The binder covered a mostly nonpolar patch of barstar, the bacterial protein that inhibits the ribonuclease barnase. Aromatic and aliphatic side chains formed the middle of this patch, and acidic residues and exposed backbone groups lay among them. All the structures and binding changes described here were computed by a model; none was measured.

Target, barstar: METENNFYPGADAENRTTSPTTPERRAPPVPTTRQEARELERLRYEHGTAFEVYLDHLWNGIETITDMEADFSNLHWASYERIEQFVDDFIESLGWADARDHALREWAIPNNILIFDRAAMLEQLRGDFEFHERGGEVHVFIK

The binder was a nanobody, numbered sequentially along the chain shown.

Starting binder: EVQLVESGGGLVQAGGSLRLSCVASGINLGNFVMAWYRQPPGNERDWVATIYLESTYYADSVKGRFTVSRDNAKNTLYLQMNSLEPEDTATYYCWDFKKKIWGQGTLVTVSS

Folding the sequences together gives this model.
Amino acid sequence: METENNFYPGADAENRTTSPTTPERRAPPVPTTRQEARELERLRYEHGTAFEVYLDHLWNGIETITDMEADFSNLHWASYERIEQFVDDFIESLGWADARDHALREWAIPNNILIFDRAAMLEQLRGDFEFHERGGEVHVFIK
Amino acid sequence: EVQLVESGGGLVQAGGSLRLSCVASGINLGNFVMAWYRQPPGNERDWVATIYLESTYYADSVKGRFTVSRDNAKNTLYLQMNSLEPEDTATYYCWDFKKKIWGQGTLVTVSS
């Protein structure tokens, strides 16, 4: 018997308001050549605020400026206007939306009776992803 | 530059087995979420299976018969299909959730 979807709902959103919203930032990279300075400027323009989040929170201090784009691309999952969009993407990709829709049809359950606990799903995803709000978006990175 | 290429489809009798492969280039399949979808002739694409980290998820119609797995050293996603039924006839696609890309598909035909 599957034990999925029996998760107890967590605390309300007040716990999120006590999370550090100003985590300690890394010292910024310091270019040592004009070429490095131009490359850093290019990366900031091409990748926008997601790259700024990468520099502040993900960059390990070891990758050179010329290697940062590959590192950023490996860690940056996506950026969303709202975190619920990330959660909805996962629910769809796991096939759970299809399973719910099948059950609704098969058992004649009215619409809006079976709904996903998106907060519980988000808490599961925090184990594998980190989230940073900046510039009106939520930037999602692989831990 | 990012590509997904499916292979391993073909004609098989009902009750038979096939293993599909999806080879990725330009991305690392060690990423968290990959999926298989299928499109029966004349119909919409249907979700088949998803692999997320070490967890696997299946549509009810294929549970117990299909197994999704991946080999990160070969950058390849697999779908092992056993006990095939004519209703499994479709073009099978792999899907990368992060890049939002599809492969070109591989046709599976199951005859009775």

In the starting model, binder residues F97 and V33 lay against target residues W77 and F90, while F32 touched I142. Y52 rested on F90 and F129 and hydrogen-bonded to D128, which L53 also touched. T50, W47 and Y57 met the target around L94, with T50 also hydrogen-bonding to the backbone of S93. K98 reached the backbone of S73 and H76 and lay along W77, and K100 formed a salt bridge with D89. Each candidate below was compared with the parent, the best design so far, and took its place only if its predicted binding was stronger.

The first candidate carried the replacements Y52V, S55T and K98I. Its predicted binding was weaker, and the starting design remained the parent. Y52 and K98 had both hydrogen-bonded to the target, whereas S55 had no steady contact. The new contacts could not be read, because the model settled on no reliable placement. A likely reason is that neither valine nor isoleucine has a side chain able to replace those hydrogen bonds.

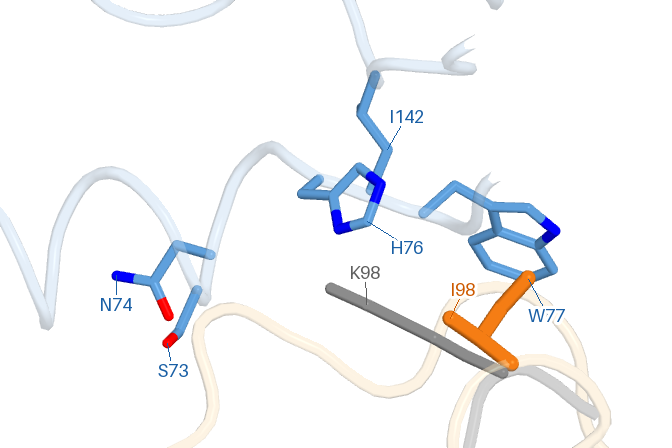
K98I on the binder, with the variant laid onto the earlier pose, near target residues S73, N74, H76, W77 and I142 (old side chain gray, new one orange, target blue). The close-ups each come from a single predicted structure, whose polar contacts are dashed; the text goes by what most predictions agree on, which may be fewer bonds.

The next candidate combined F97M with K98I. By the model it was less likely to bind, so the parent was kept. F97 had filled a site formed by W77, D89, F90 and S93, next to K98 on W77. No dependable pose emerged, but loss of the lysine's hydrogen bonds to the target backbone may have contributed.

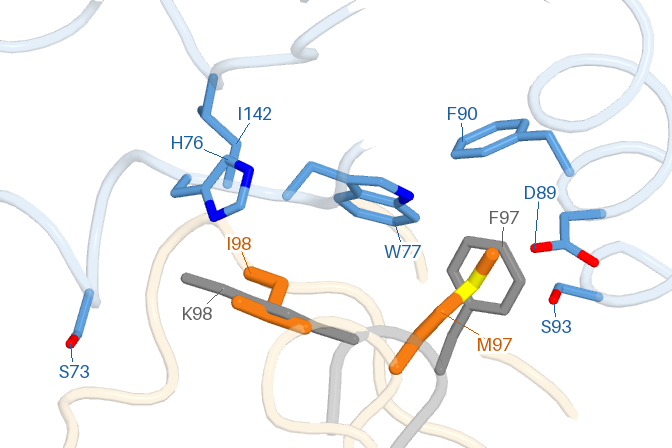
F97M and K98I on the binder, near target residues S73, H76, W77, D89, F90, S93 and I142.

Y52V, S55T and F97M were then tried together. Predicted binding was essentially unchanged, and the parent stayed. The replacements altered the aromatic contacts of Y52 and F97, but the modelled placement was too uncertain to show what took their place. The contacts therefore do not explain the even result.

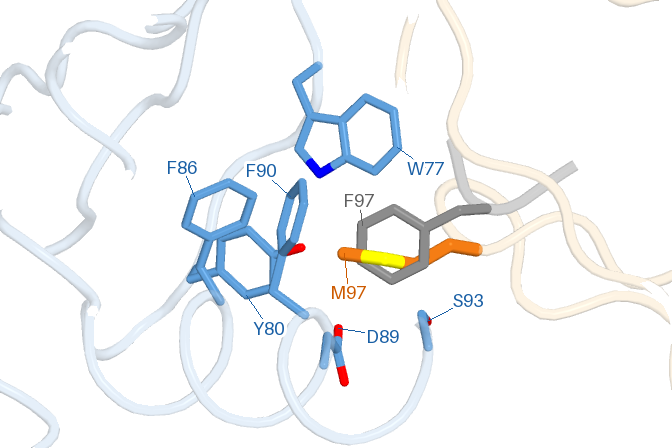
F97M on the binder, near target residues W77, Y80, F86, D89, F90 and S93.

Another candidate paired N31S with S55T. The model saw no real difference in binding, and the parent was retained. N31 had only grazed I142, and S31 only grazed W77; position 55 had no steady contact before or after. Small polar changes at the margin of the interface probably had little to disturb.

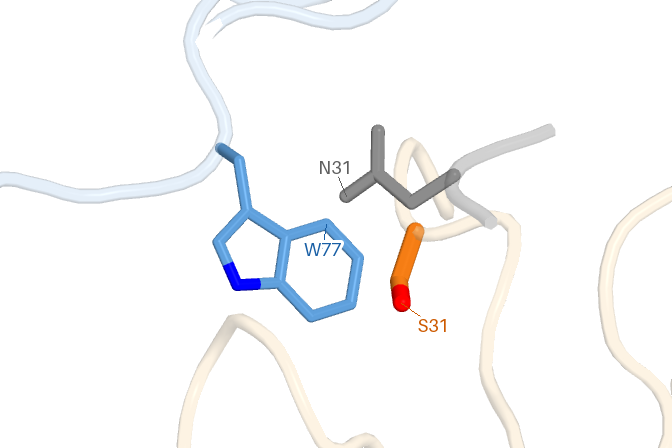
N31S on the binder, with the old binder laid onto the new pose, near target residue W77.

V33Y, L53Y and F97I came next. Predicted binding was weaker, leaving the parent in place. V33 had fitted against W77 and F90, L53 had touched D128, and F97 had covered W77, F90 and their neighbors. The new arrangement was unresolved; the much larger tyrosine at position 33 may have been hard to accommodate.

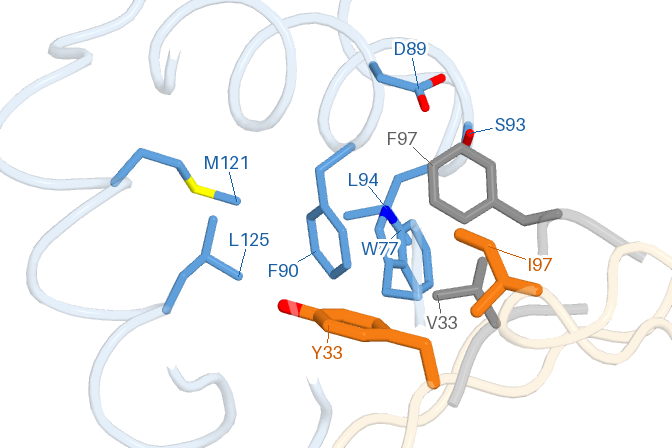
F97I and V33Y on the binder, near target residues W77, D89, F90, S93, L94, M121 and L125.

With Y52N and Y57R, the candidate was less likely to bind, by the model, and was not carried forward. Y52 had lain against F90 and F129 while bonding to D128, and Y57 had rested on L94. Although no trustworthy pose was available, a polar asparagine and a charged arginine were probably poorer partners for these nonpolar target residues.

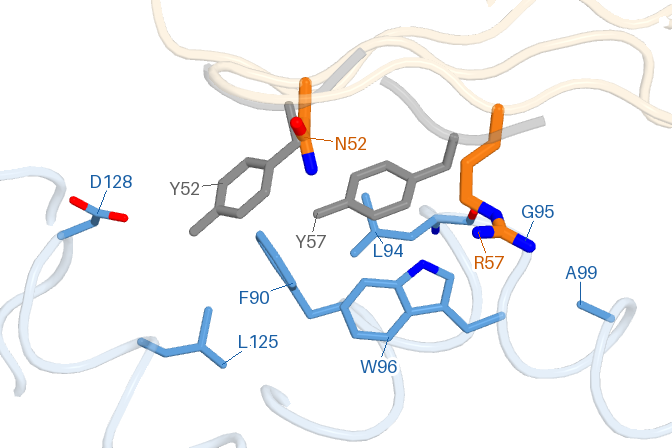
Y52N and Y57R on the binder, near target residues F90, L94, G95, W96, A99, L125 and D128.

The replacements N31P, F32P and K98T formed the following candidate. It was predicted to bind more weakly, and the parent stood. F32 had been the main contact with I142, and K98 had joined W77 to nearby backbone groups. The model gave no clear replacement contacts. Two adjacent prolines may have stiffened the loop in an unsuitable shape.

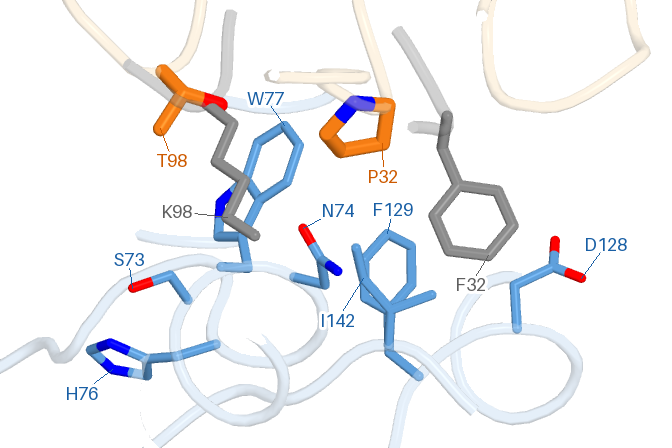
F32P and K98T on the binder, near target residues S73, N74, H76, W77, D128, F129 and I142.

F97R and K98M were tested as a pair. Predicted binding fell, and the parent was unchanged. Arginine could in principle have been attracted to D89, but F97 had also rested on W77 and F90, where a charged side chain was probably less suitable. The pose was too uncertain to test that inference.

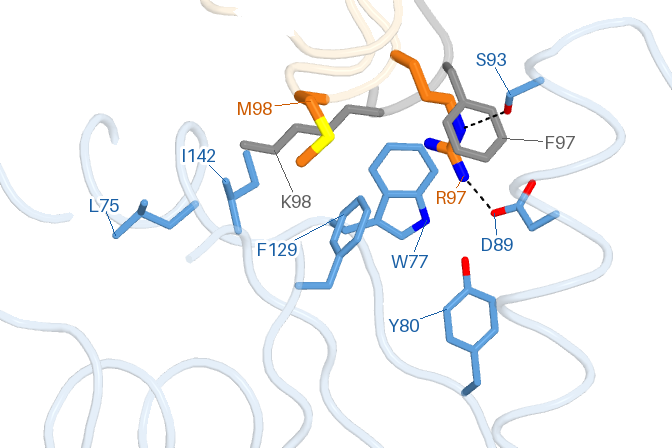
F97R and K98M on the binder, near target residues L75, W77, Y80, D89, S93, F129 and I142.

F32L and T50A followed. The modelled binding stayed about level, so the parent was kept. L32 held I142 and also touched W77 and F129. A50 kept L94 but lost the hydrogen bond to the backbone of S93, while W47 gained one there. These new contacts may have offset the loss.

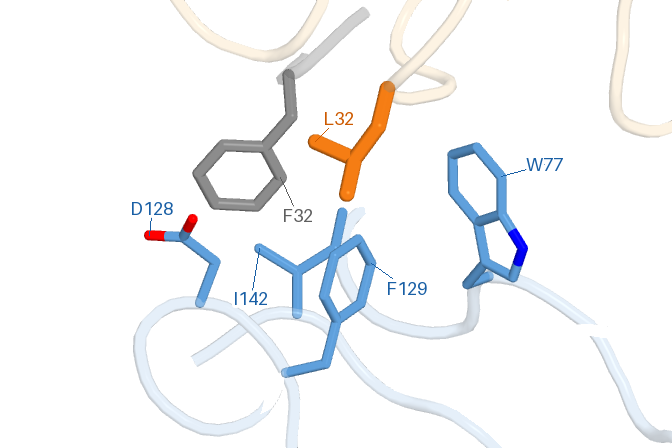
F32L on the binder, near target residues W77, D128, F129 and I142.

The candidate with F97S and K98L had weaker predicted binding and did not displace the parent. F97 had supplied a broad nonpolar surface to W77 and F90, and K98 had added backbone hydrogen bonds. No firm pose showed what remained, but serine was probably too small and polar to replace the phenylalanine's contacts.

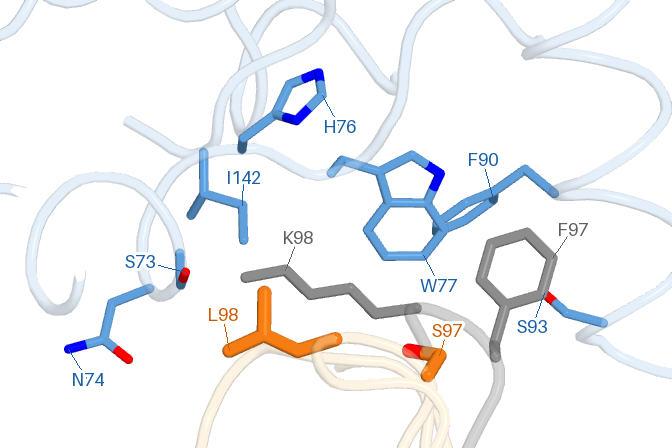
F97S and K98L on the binder, near target residues S73, N74, H76, W77, F90, S93 and I142.

T50I, L53I and K100Q were introduced together. By the model, this candidate was less likely to bind, and the parent remained. T50 had bonded to the backbone of S93, L53 had touched D128, and K100 had paired with D89. The altered interface was unresolved, but uncharged glutamine could not have kept the salt bridge, a plausible part of the cost.

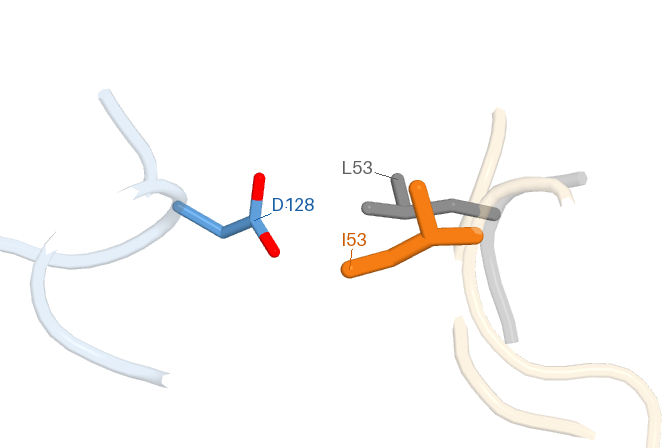
L53I on the binder, with the variant laid onto the earlier pose, near target residue D128.

V33P was next combined with T50V. The result was weaker predicted binding, with no change of parent. V33 had sat against W77 and F90, and T50 had met S93 and L94. No reliable contacts could be assigned afterward. Proline's rigidity may have disturbed the loop at position 33, though the pairing hides each replacement's share.

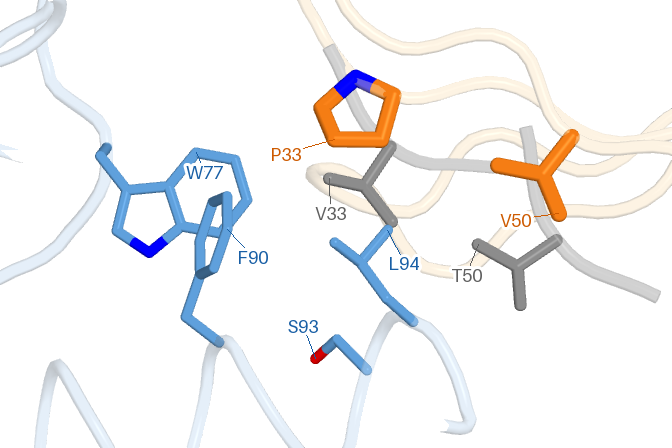
V33P and T50V on the binder, near target residues W77, F90, S93 and L94.

A candidate carrying L53I and Y57D also had weaker predicted binding, and the parent was kept. L53 had touched D128, and Y57 had rested on L94. The new pose was not dependable, but a negatively charged aspartate was probably a poor substitute for tyrosine beside a leucine.

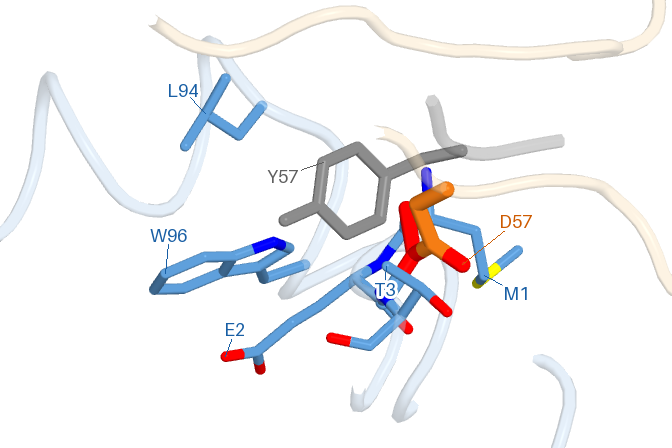
Y57D on the binder, near target residues M1, E2, T3, L94 and W96.

T50H and Y57M were then combined. The model rated this candidate less likely to bind, and the parent held its place. Both original residues had touched L94, and T50 had also bonded to the backbone of S93. Without a clear pose the cause stayed open, though histidine's greater bulk may have fitted badly at position 50.

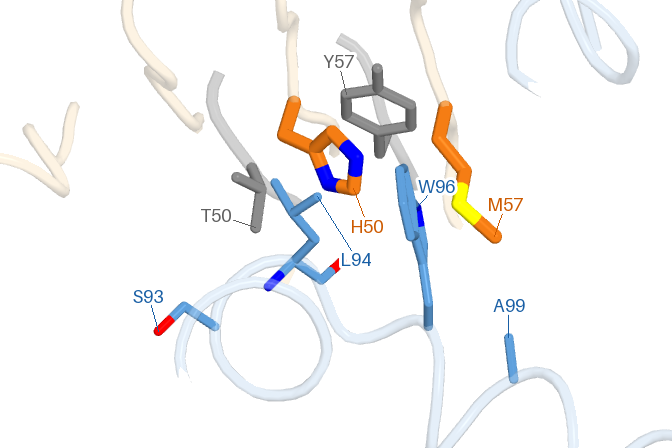
T50H and Y57M on the binder, near target residues S93, L94, W96 and A99.

L29S, S55T and F97M made up the next candidate. Its predicted binding was stronger, and with all three replacements it became the new parent. M97 kept the contacts of F97 with W77, D89, F90 and S93, which suggests that a flexible nonpolar side chain could serve there. Positions 29 and 55 still had no steady contact, while the unchanged Y52 gained L125. These modest differences do not show which replacement helped.

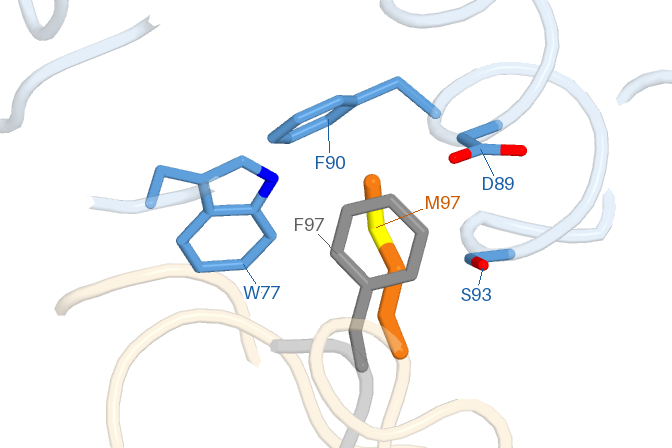
F97M on the binder, near target residues W77, D89, F90 and S93.

To this parent, the following candidate added Y52V and K98I. Predicted binding was far stronger, and both replacements were carried forward. V52 kept F90, D128 and F129 but lost the tyrosine's hydrogen bond to D128 and its contacts with L94 and L125. I98 gave up a hydrogen bond to the backbone of H76, stayed on W77 and gained I142. The whole pose shifted: V33 and L53 reached I142, T55 hydrogen-bonded to D128, and F32 lost its contacts. Better nonpolar contact around W77 and I142 may explain the gain. The same pair had accompanied weaker predicted binding in the first candidate, which lacked L29S and F97M, so its benefit seems to depend on the surrounding sequence.

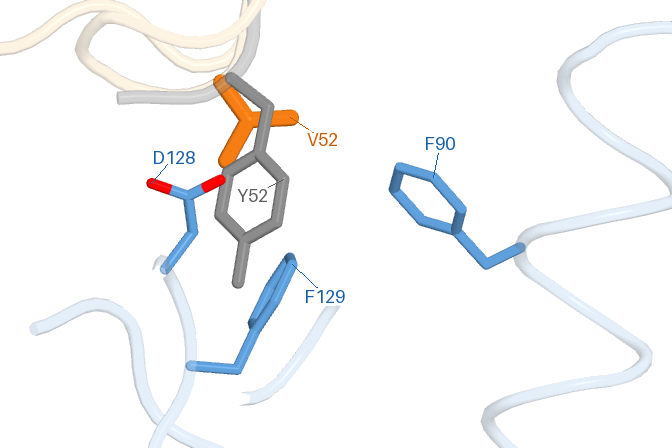
Y52V on the binder, with the old binder laid onto the new pose, near target residues F90, D128 and F129.

L53Y, T55I and I98Y were then placed on the new parent. Predicted binding was far weaker, and the parent was retained. L53 had touched I142, T55 had bonded to D128, and I98 had covered W77 and I142. No reliable pose was found, but isoleucine at position 55 could not have kept the side-chain hydrogen bond to D128, which may have added to the loss.

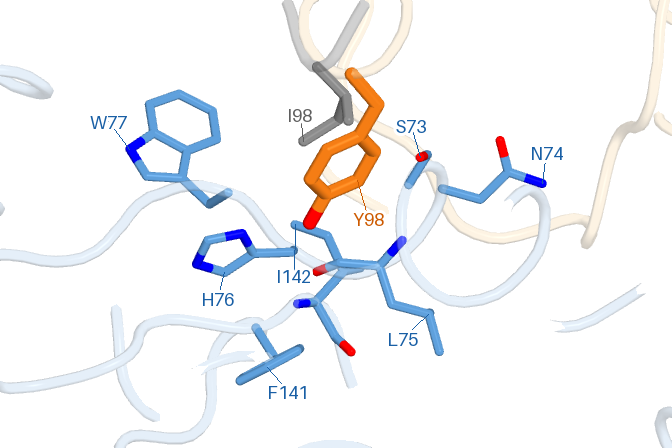
I98Y on the binder, with the variant laid onto the earlier pose, near target residues S73, N74, L75, H76, W77, F141 and I142.

The best design overall was therefore the parent carrying L29S, Y52V, S55T, F97M and K98I. Its predicted binding was far stronger than that of the starting design, although its modelled interface deserved only moderate confidence.

Final binder: EVQLVESGGGLVQAGGSLRLSCVASGINSGNFVMAWYRQPPGNERDWVATIVLETTYYADSVKGRFTVSRDNAKNTLYLQMNSLEPEDTATYYCWDMIKKIWGQGTLVTVSS

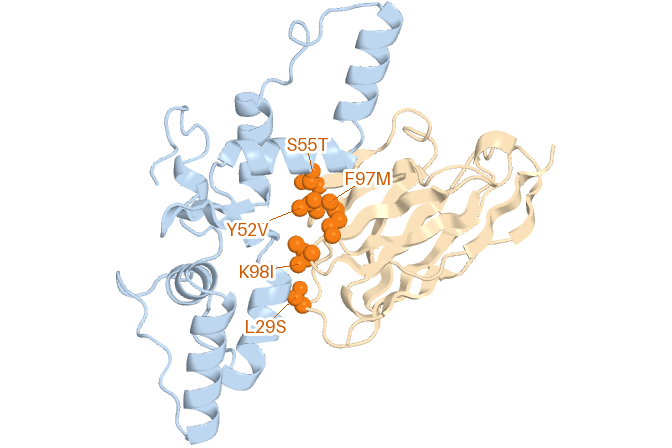
The whole final complex, with barstar pale blue, the binder pale orange, and the side chains that differ from the start shown as orange spheres.

For this target, the predictions favored a compact nonpolar core with a few polar contacts around it. In the final model, V33, M97 and I98 met W77; V33, L53 and I98 met I142; and V52 lay against F90 and F129. Position 97 accepted phenylalanine or methionine, whereas candidates with isoleucine, arginine or serine there fared worse, always alongside other changes. Position 98 depended on context: lysine served the starting design and isoleucine the final one, while threonine, methionine, leucine and tyrosine appeared only in weaker candidates.

At the edge, Y57 covered F90, L94 and W96 and hydrogen-bonded to Q124; arginine, aspartate and methionine there all accompanied weaker predicted binding. T55 bonded to D128 and K99 to N74. Position 50 tolerated threonine or alanine, but candidates with isoleucine, valine or histidine did worse. The predictions also advised against proline at positions 31 to 33, and against tyrosine at 33 or 53. Because every candidate combined replacements, these remain cautious preferences rather than proven effects of single residues.